Student: Let's begin with the surface of the target that the binder covers. The target is an ARM repeat-containing protein from Dikarya, and the chain shown may be one domain of it.
Target sequence: MPAAHNAPQVADAILGNEMFTHYDRPRIANLCEKAGLMQRALEQYEDLADIKRVIVHATTFPVEWLTNYFSCLTTEQSMACLQEMLRVNIRQNLQVVIQIATKYSDILGPVKLIEMLESYKTFEGVYYYLGSIANLSTDPEVHFKYIQAATRTGQIREVERIC
Starting binder, 71 residues: SEKIKEKLKNKKFRREFYDALSRLLEETGNERIYRRYDRKLKKFDEMDPDEVLELAQRILEEVLEFIGENS

This is the structural model for those sequences.
Amino acid sequence: MPAAHNAPQVADAILGNEMFTHYDRPRIANLCEKAGLMQRALEQYEDLADIKRVIVHATTFPVEWLTNYFSCLTTEQSMACLQEMLRVNIRQNLQVVIQIATKYSDILGPVKLIEMLESYKTFEGVYYYLGSIANLSTDPEVHFKYIQAATRTGQIREVERIC
Amino acid sequence: SEKIKEKLKNKKFRREFYDALSRLLEETGNERIYRRYDRKLKKFDEMDPDEVLELAQRILEEVLEFIGENS
Repeated sequence: MPAAHNAPQVADAILGNEMFTHYDRPRIANLCEKAGLMQRALEQYEDLADIKRVIVHATTFPVEWLTNYFSCLTTEQSMACLQEMLRVNIRQNLQVVIQIATKYSDILGPVKLIEMLESYKTFEGVYYYLGSIANLSTDPEVHFKYIQAATRTGQIREVERIC
Repeated sequence: SEKIKEKLKNKKFRREFYDALSRLLEETGNERIYRRYDRKLKKFDEMDPDEVLELAQRILEEVLEFIGENS
């Protein structure tokens, strides 16, 4: 029993060491996904549909690794992945989504990120995201949205501080 | 891939590659998979880099498939 449970860890280490590179990457990615090695599957997938299916398991990845993974995605891919993470499980994934949105805020665009969060009716998400960037933005729409989100979430002391 | 083929010419890297595959087979805990590939691994030192990579791919695929079936 214990010996059979080590195979996933050994497979993960081999794949992370990049010893097996290229022969049939779609097949390896699919097998990794079925084996529960979601990080290794994500490293191999190139098609957006496959990436979206795996990335929703975001809380199983090291946060730093997942955040850096987004640097390899286009703006369109990044937004699609963040939306999918919220769609599948907003309660589980919101914190990671906000961390990623904060890091890539300039590239993805604060207005688009606010609209995404609002479309999933997570005004706490809007509030925390905008709190992370409020002192850095000169966009009046960003500041208006922050005050609006703070008001909707009952953060009256924070609204008074900003104003 | 050509970088890995070049590394497989290095005796130290080649031994590390063998050890990783052998450990993967042992930790899988599937006697049928182990016997199938252990025989091939005994001829590892005679393989060129392309043969080594093909063997490694087959082992990894079969082990991952087994893990996925038992997850």
Where does the binder sit?

Tutor: On a mostly greasy face built from two helical stretches of the target and the loop between them. The first stretch offers Asn6, Ala7, Pro8, Val10, Ala11, Ile14 and Leu15. The loop brings Met19, Phe20, His22, Tyr23 and Asp24. The second stretch adds Arg27, Ile28, Leu31, Cys32 and Ala35. The binder covers this face mainly with its helices 2 and 4. Nothing here was measured in a laboratory: the structures and the binding outcomes are all computed predictions. The starting design is our first reference.

Student: Claim: the mutant with Ile4Leu (helix 1), Glu27His (helix 2) and Ile67Gln (helix 4) is a better binder than the reference. Agree or disagree?

Tutor: Disagree; it is predicted to bind far worse, so the reference stays. In the reference, the binder's Ile4 only grazes the target's loop, Glu27 hydrogen-bonds to the target's Asn6, and Ile67 sits against the target's Ala7, Pro8 and Ala35. The model finds no reliable placement for the mutant, so there are no new contacts to read. Polar Gln67 in a greasy spot may contribute, but the three mutations can't be separated.

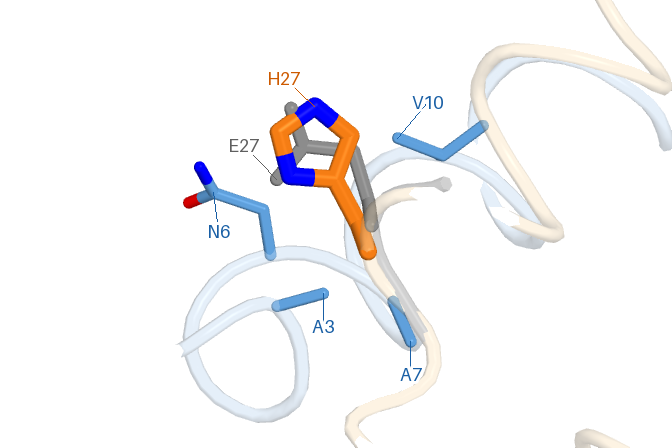
Close-up of Glu27His, with the old side chain in gray, the new one in orange and the target's Ala3, Asn6, Ala7 and Val10 in blue. Throughout, dashed lines are the polar contacts of just the one model drawn; the text goes by what most predictions agree on, which may be fewer bonds.

Student: Tell me if Glu61Ala, on helix 4, compromises binding.

Tutor: No, predicted binding is intact, about level with the reference, which is kept. The binder's Glu61 forms a salt bridge with the target's Arg27 but also lies near the target's Asp24, a like charge. Ala61 makes only slight contact with Arg27, Ile28 and Leu31, and the binder's Glu65 loses its own salt bridge with Arg27. Perhaps relief from the repulsion offsets the lost attraction.

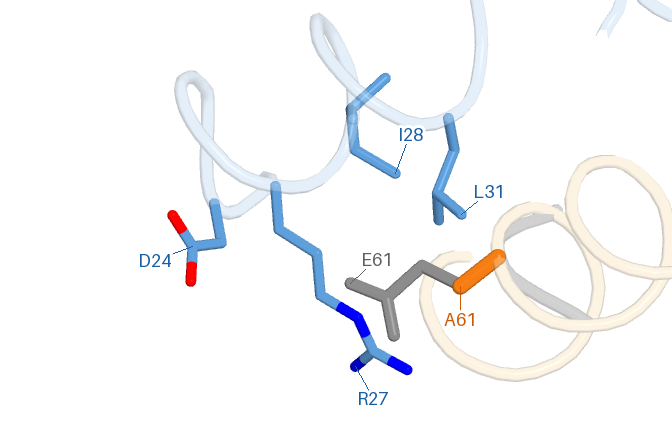
Close-up of Glu61Ala beside the target's Asp24, Arg27, Ile28 and Leu31.

Student: Can you tell me whether binding gets worse or better with Ile67Thr, near the end of helix 4?

Tutor: Worse, most likely, so the reference is unchanged. The binder's Ile67 touches the target's Ala7, Pro8 and Ala35; Thr67 keeps Pro8 and Ala35 but loses Ala7. Nearby, the binder's Leu64 lets go of the target's Cys32. Thr is smaller and more polar than Ile, which probably suits this greasy spot less well.

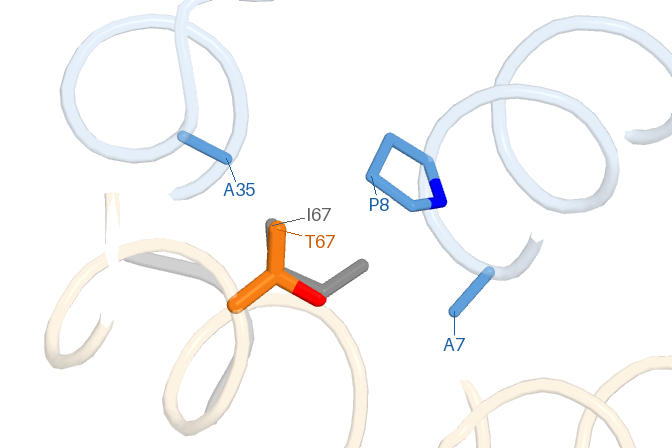
Close-up of Ile67Thr with the target's Ala7, Pro8 and Ala35.

Student: Does Leu60Glu, in the middle of helix 4, strengthen how the binder holds onto the target?

Tutor: No, binding is predicted to get weaker, and the reference stands. The binder's Leu60 rests on the target's Leu15 and Ile28. Glu60 still touches Leu15, adds Phe20 and hydrogen-bonds to the target's His22, but gives up Ile28. On helix 2, Ala20 loses Ile14, Arg23 loses Val10, and Glu27 loses its hydrogen bond to Asn6. A likely reason is that a charge fits poorly among greasy side chains, and one new hydrogen bond doesn't make up for it.

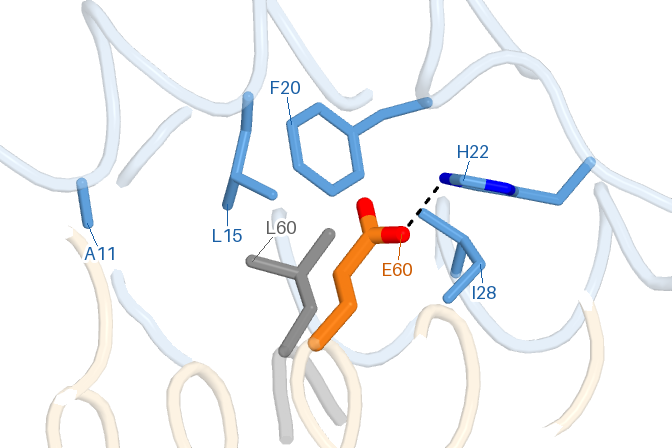
Close-up of Leu60Glu with the target's Ala11, Leu15, Phe20, His22 and Ile28.

Student: May I ask whether the Leu24Gly mutant, changed on helix 2, binds less or more avidly than the reference?

Tutor: Less avidly, by prediction; the reference remains. The binder's Leu24 fills space against the target's Val10, Ala11 and Ile14. Gly24 has no side chain to do that, and makes only faint contact with Asn6, Ala7, Gln9 and Val10. The whole binder shifts: its Phe17 and Ala56 reach Ile14 and its Leu60 reaches Val10, while Ala20, Leu21 and Arg23 lose contacts. The new touches apparently don't repay the missing bulk.

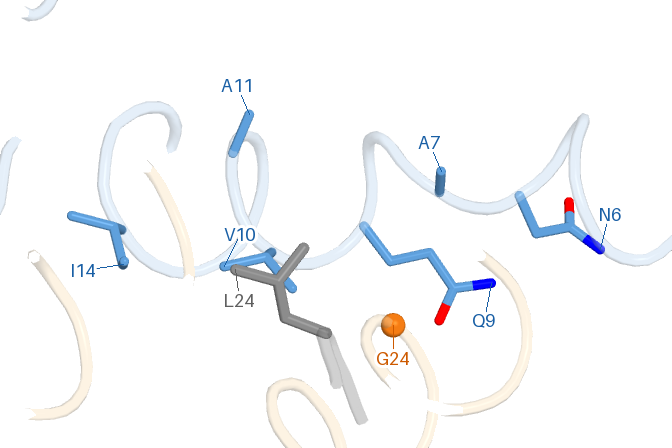
Close-up of Leu24Gly with the target's Asn6, Ala7, Gln9, Val10, Ala11 and Ile14.

Student: Claim: the mutant with Arg23Asp (helix 2), Leu53Met (helix 4) and Ser71Trp (the C-terminal end) is a better binder than the reference. Agree or disagree?

Tutor: Disagree; it is predicted to bind worse, and the reference holds. The binder's Trp71 gains the target's Ala4, His5 and Pro8, where Ser71 only brushed Lys34 and Ala35. But Asp23 hardly meets Val10, which Arg23 had covered. Residue 53 has no steady contact either way. The binder's Leu60 trades Leu15 for Ile14, and Leu64 loses Cys32. The shorter Asp23 may cost something, though no single mutation can be blamed.

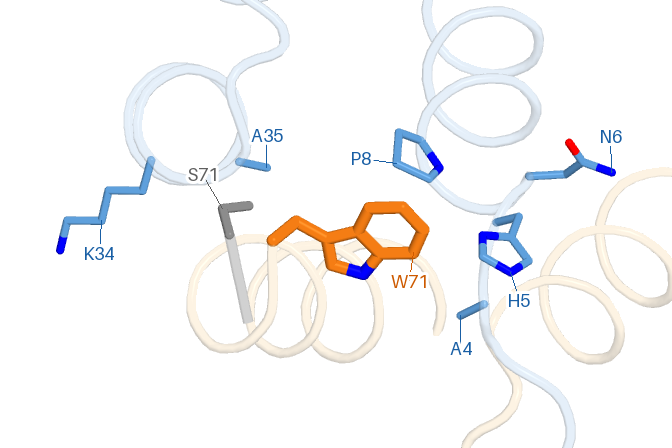
Close-up of Ser71Trp with the target's Ala4, His5, Asn6, Pro8, Lys34 and Ala35.

Student: Tell me if the trio Arg23Lys and Thr28Val, both on helix 2, plus Ser71Asn compromises binding.

Tutor: No, binding is predicted to stay about where it was, so the reference isn't replaced. The binder's Lys23 keeps the contact with the target's Val10, as a long, positively charged side chain like Arg plausibly would. Val28 grazes Ala4 and Ala7 just as Thr28 did. Asn71 now hydrogen-bonds to the backbone of the target's Lys34 and Ala35, yet the trio as a whole gains nothing clear.

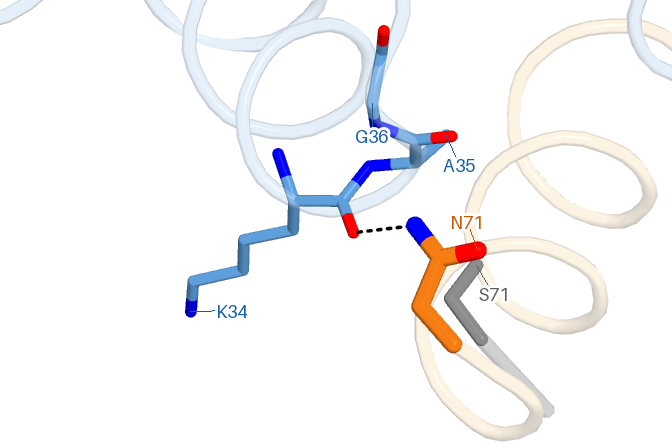
Close-up of Ser71Asn with the target's Lys34, Ala35 and Gly36.

Student: Can you tell me whether binding gets worse or better with Arg23Asn and Leu24Arg on helix 2 and Ile67Leu on helix 4?

Tutor: Worse, most likely; the reference stays. The binder's Asn23 has no steady contact, so Val10 loses that cover. Arg24 touches the target's Val10, Ala13 and Ile14 but not Ala11, and Leu67 keeps Ala7 and Pro8 but not Ala35. Glu27 also loses Asn6. New hydrogen bonds from the binder's Leu53 backbone to His22, and from Gln57 to the backbone of Asp24, don't rescue it. A charged Arg24 on a greasy patch is a plausible cost, but the mutations came together.

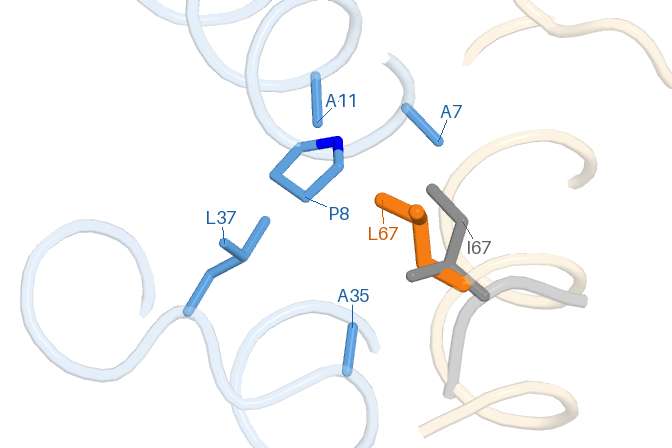
Close-up of Ile67Leu with the target's Ala7, Pro8, Ala11, Ala35 and Leu37.

Student: Does the combination of Glu16Met and Glu27Ile, on helix 2, with Ile67Val, on helix 4, strengthen the binder's hold?

Tutor: No, predicted binding is far weaker, and the reference is retained. The model can't place this mutant dependably. What is at stake is visible in the reference: Glu16 lightly touches the target's Met19, Glu27 hydrogen-bonds to Asn6, and Ile67 covers Ala7, Pro8 and Ala35. Ile27 can't make that side-chain hydrogen bond, which may matter, but the trio doesn't isolate it.

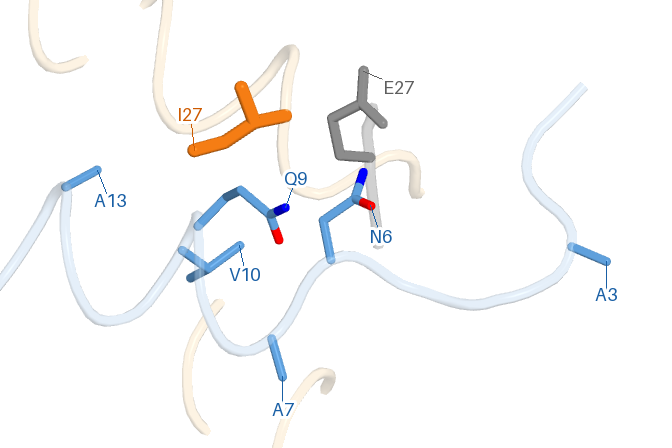
Close-up of Glu27Ile with the target's Ala3, Asn6, Ala7, Gln9, Val10 and Ala13.

Student: May I ask whether the Leu64Phe mutant, changed on helix 4, binds less or more avidly than the reference?

Tutor: Far less avidly, by prediction, so the reference stays put. Yet the binder's Phe64 touches more: the target's Ile14 and Ile28 as well as the Leu31 and Cys32 that Leu64 already met. The binder shifts, and on helix 2 Ala20 loses Ile14 while Arg23 and Leu24 lose Val10. The larger ring probably pushes the binder out of a better fit, so extra contacts at one residue don't guarantee a better whole.

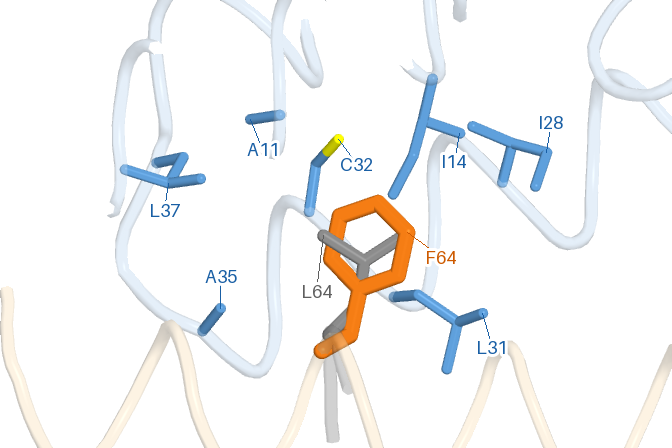
Close-up of Leu64Phe with the target's Ala11, Ile14, Ile28, Leu31, Cys32, Ala35 and Leu37.

Student: Claim: the mutant with Glu16Ala, Phe17Asp and Leu24Phe, all on helix 2, is a better binder than the reference. Agree or disagree?

Tutor: Disagree; it is predicted to bind far worse, and the reference is kept. No trustworthy placement emerges. In the reference, the binder's Phe17 lies against the target's Met19 and Phe20, and Leu24 against Val10, Ala11 and Ile14. Putting a charged Asp where an aromatic ring met greasy side chains is a likely problem, though Glu16Ala and Leu24Phe may share in it.

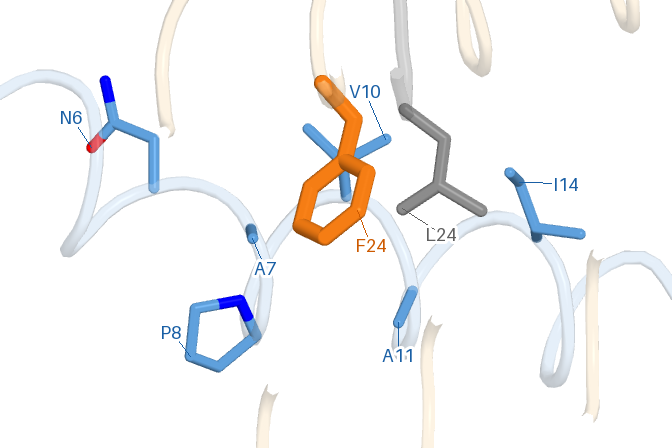
Close-up of Leu24Phe, the mutant laid onto the earlier design's pose, with the target's Asn6, Ala7, Pro8, Val10, Ala11 and Ile14.

Student: Tell me if Ile67Trp, on helix 4, compromises binding.

Tutor: Yes, binding is predicted to be badly compromised; the reference doesn't change. The binder's Ile67 nestles by the target's Ala7, Pro8 and Ala35, and with Trp67 the model no longer settles on a dependable placement. This mutation is alone, so the loss belongs to it. Trp is greasy too, so size is the likelier trouble.

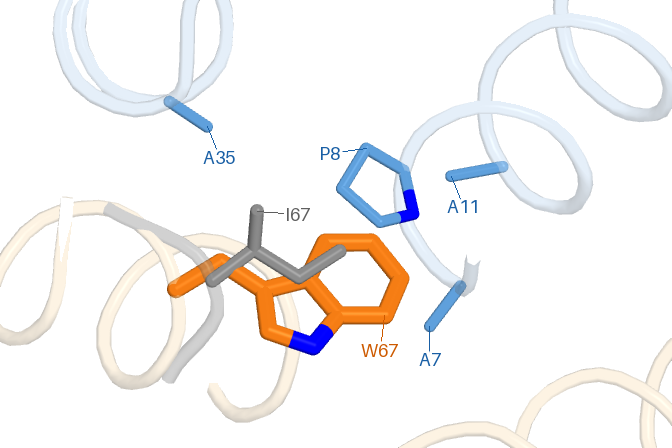
Close-up of Ile67Trp with the target's Ala7, Pro8, Ala11 and Ala35.

Student: Can you tell me whether binding gets worse or better with Ala20Gln on helix 2, Gln57Glu on helix 4 and Ser71Asn at the C-terminal end?

Tutor: Better, most likely, and this mutant becomes the new reference. The binder's Gln20 keeps the target's Ile14 and adds Phe20. Glu57 still touches Tyr23 and now hydrogen-bonds to the backbone of Asp24, despite sitting near that residue's like charge. Asn71 hydrogen-bonds to the backbone of Lys34 and Ala35. The added polar contacts and reach may explain the gain, but it belongs to the trio.

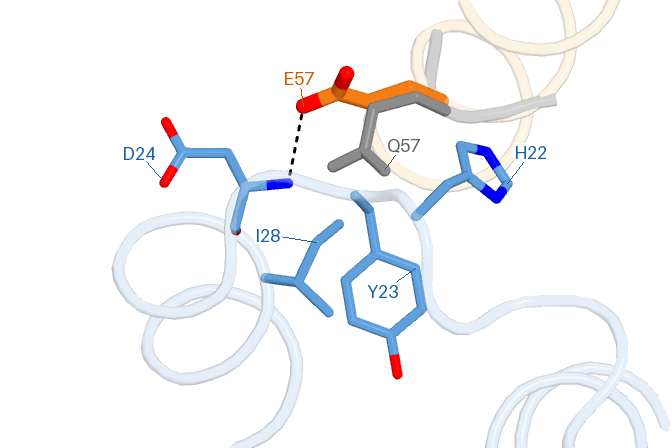
Close-up of Gln57Glu with the target's His22, Tyr23, Asp24 and Ile28.

Student: On this new reference, does adding Phe13Tyr and Phe17Tyr, on helix 2, and Lys42Arg, on helix 3, strengthen the hold?

Tutor: Yes, it is predicted to strengthen binding, so the reference moves to this mutant. The contacts barely explain why. The binder's Tyr13 still meets the target's Met19, Tyr17 still meets Met19 and Phe20, and residue 42 has no steady contact before or after. The one listed difference is that Glu57 no longer lies close to Asp24's like charge. Both Tyr residues keep an aromatic ring, which fits the unchanged contacts.

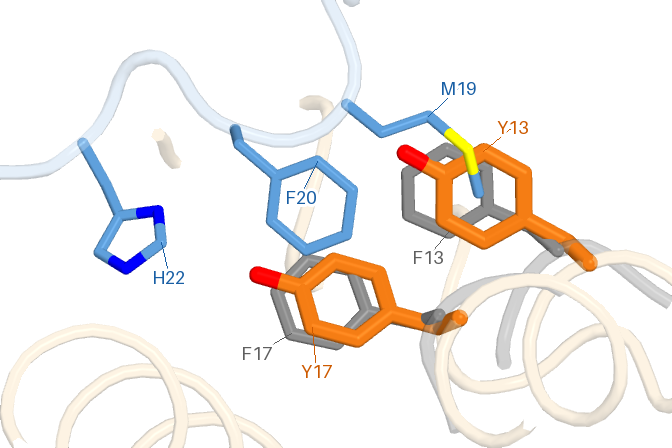
Close-up of Phe17Tyr and Phe13Tyr with the target's Met19, Phe20 and His22.

Student: May I ask whether the mutant with Tyr17Glu (helix 2), Gly68Lys (helix 4) and Asn71Asp (the C-terminal end) binds less or more avidly than the reference?

Tutor: Far less avidly, by prediction, and the reference stays. The model gives no dependable placement. At risk are the contacts of the binder's Tyr17 with the target's Met19 and Phe20, and Asn71's hydrogen bonds to the backbone of Lys34 and Ala35; Gly68 only skims those last two. Replacing an aromatic ring with a charge is again a plausible culprit, not an isolated one.

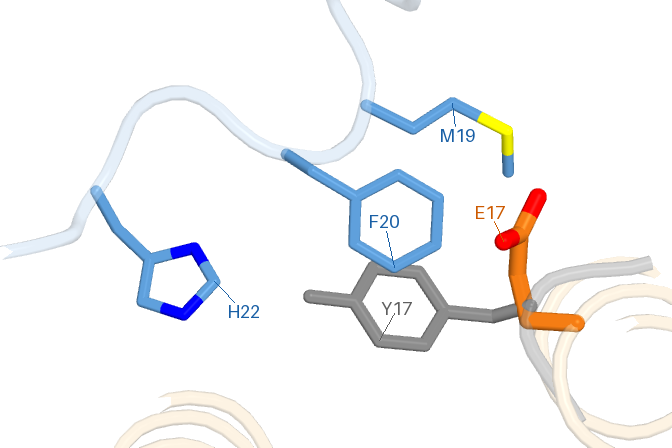
Close-up of Tyr17Glu, the mutant laid onto the earlier design's pose, with the target's Met19, Phe20 and His22.

Student: Claim: the Leu25Val mutant, changed on helix 2, is a better binder than the reference. Agree or disagree?

Tutor: Agree, it is predicted to bind better, and it becomes the reference. The binder's residue 25 has no steady contact with the target as Leu or as Val, so the contacts don't explain the gain. An effect within the binder itself is possible, but nothing here shows it.

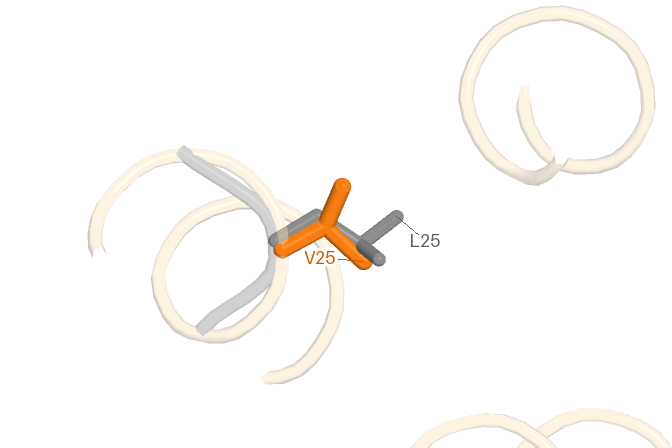
Close-up of Leu25Val, with no target residue close enough to be drawn.

Student: Tell me if Leu24Phe, on its own on helix 2, compromises binding.

Tutor: Yes, binding is predicted to be worse, so the reference remains. The binder's Phe24 keeps the target's Val10 and Ile14, gains Ala13 and Phe20, and loses Ala11. Val63 and Phe66 on helix 4 pick up contacts, but Arg23 loses Val10, and Glu27 no longer rests on Asn6 or Val10. The bulkier ring probably disturbs its neighbors.

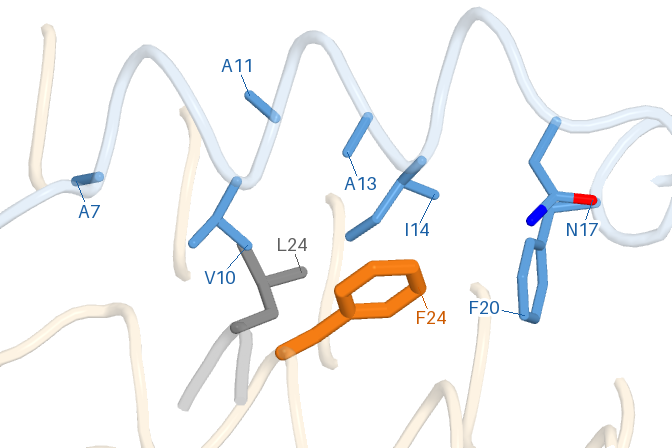
Close-up of Leu24Phe with the target's Ala7, Val10, Ala11, Ala13, Ile14, Asn17 and Phe20.

Student: So which design is the overall best?

Tutor: The Leu25Val mutant, predicted to bind far better than the starting design. It carries Phe13Tyr, Phe17Tyr, Ala20Gln, Leu25Val, Lys42Arg, Gln57Glu and Ser71Asn.
Final sequence: SEKIKEKLKNKKYRREYYDQLSRLVEETGNERIYRRYDRKLRKFDEMDPDEVLELAERILEEVLEFIGENN

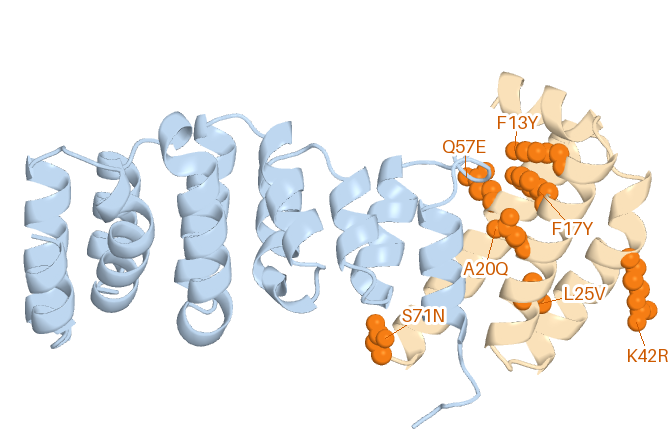
The whole final complex, with the target in pale blue, the binder in pale orange and the side chains that differ from the start as orange spheres.

Student: What does this target want from a binder?

Tutor: The predictions favor greasy side chains of the right size at the binder's positions 24, 60, 64 and 67. Leu suits 24, where Gly and Phe each do worse alone. Leu also suits 60, where Glu does worse, and 64, where Phe does far worse. Ile suits 67: Thr and Trp lose alone, while Gln, Leu and Val appear only in losing combinations.

Position 17 favors an aromatic ring against the target's Met19 and Phe20; Asp and Glu there occur only in mutants that fare far worse, always with other mutations. Position 23 seems to want a long, positively charged side chain over Val10: Lys sits in a trio that holds level, Asp and Asn in trios that lose. Glu27, which hydrogen-bonds to Asn6, looks worth keeping, though its replacements were never tested alone.

Around the edge, Gln20, Glu57 and Asn71 arrive together in a better mutant, so their shares are unknown. Glu61's salt bridge with Arg27 looked dispensable in the starting design. Avoid charges in the greasy center, oversized rings at 24, 64 and 67, and judging a mutation by its new contacts alone. Leu25Val is the reminder that a predicted gain can come with no change at the interface.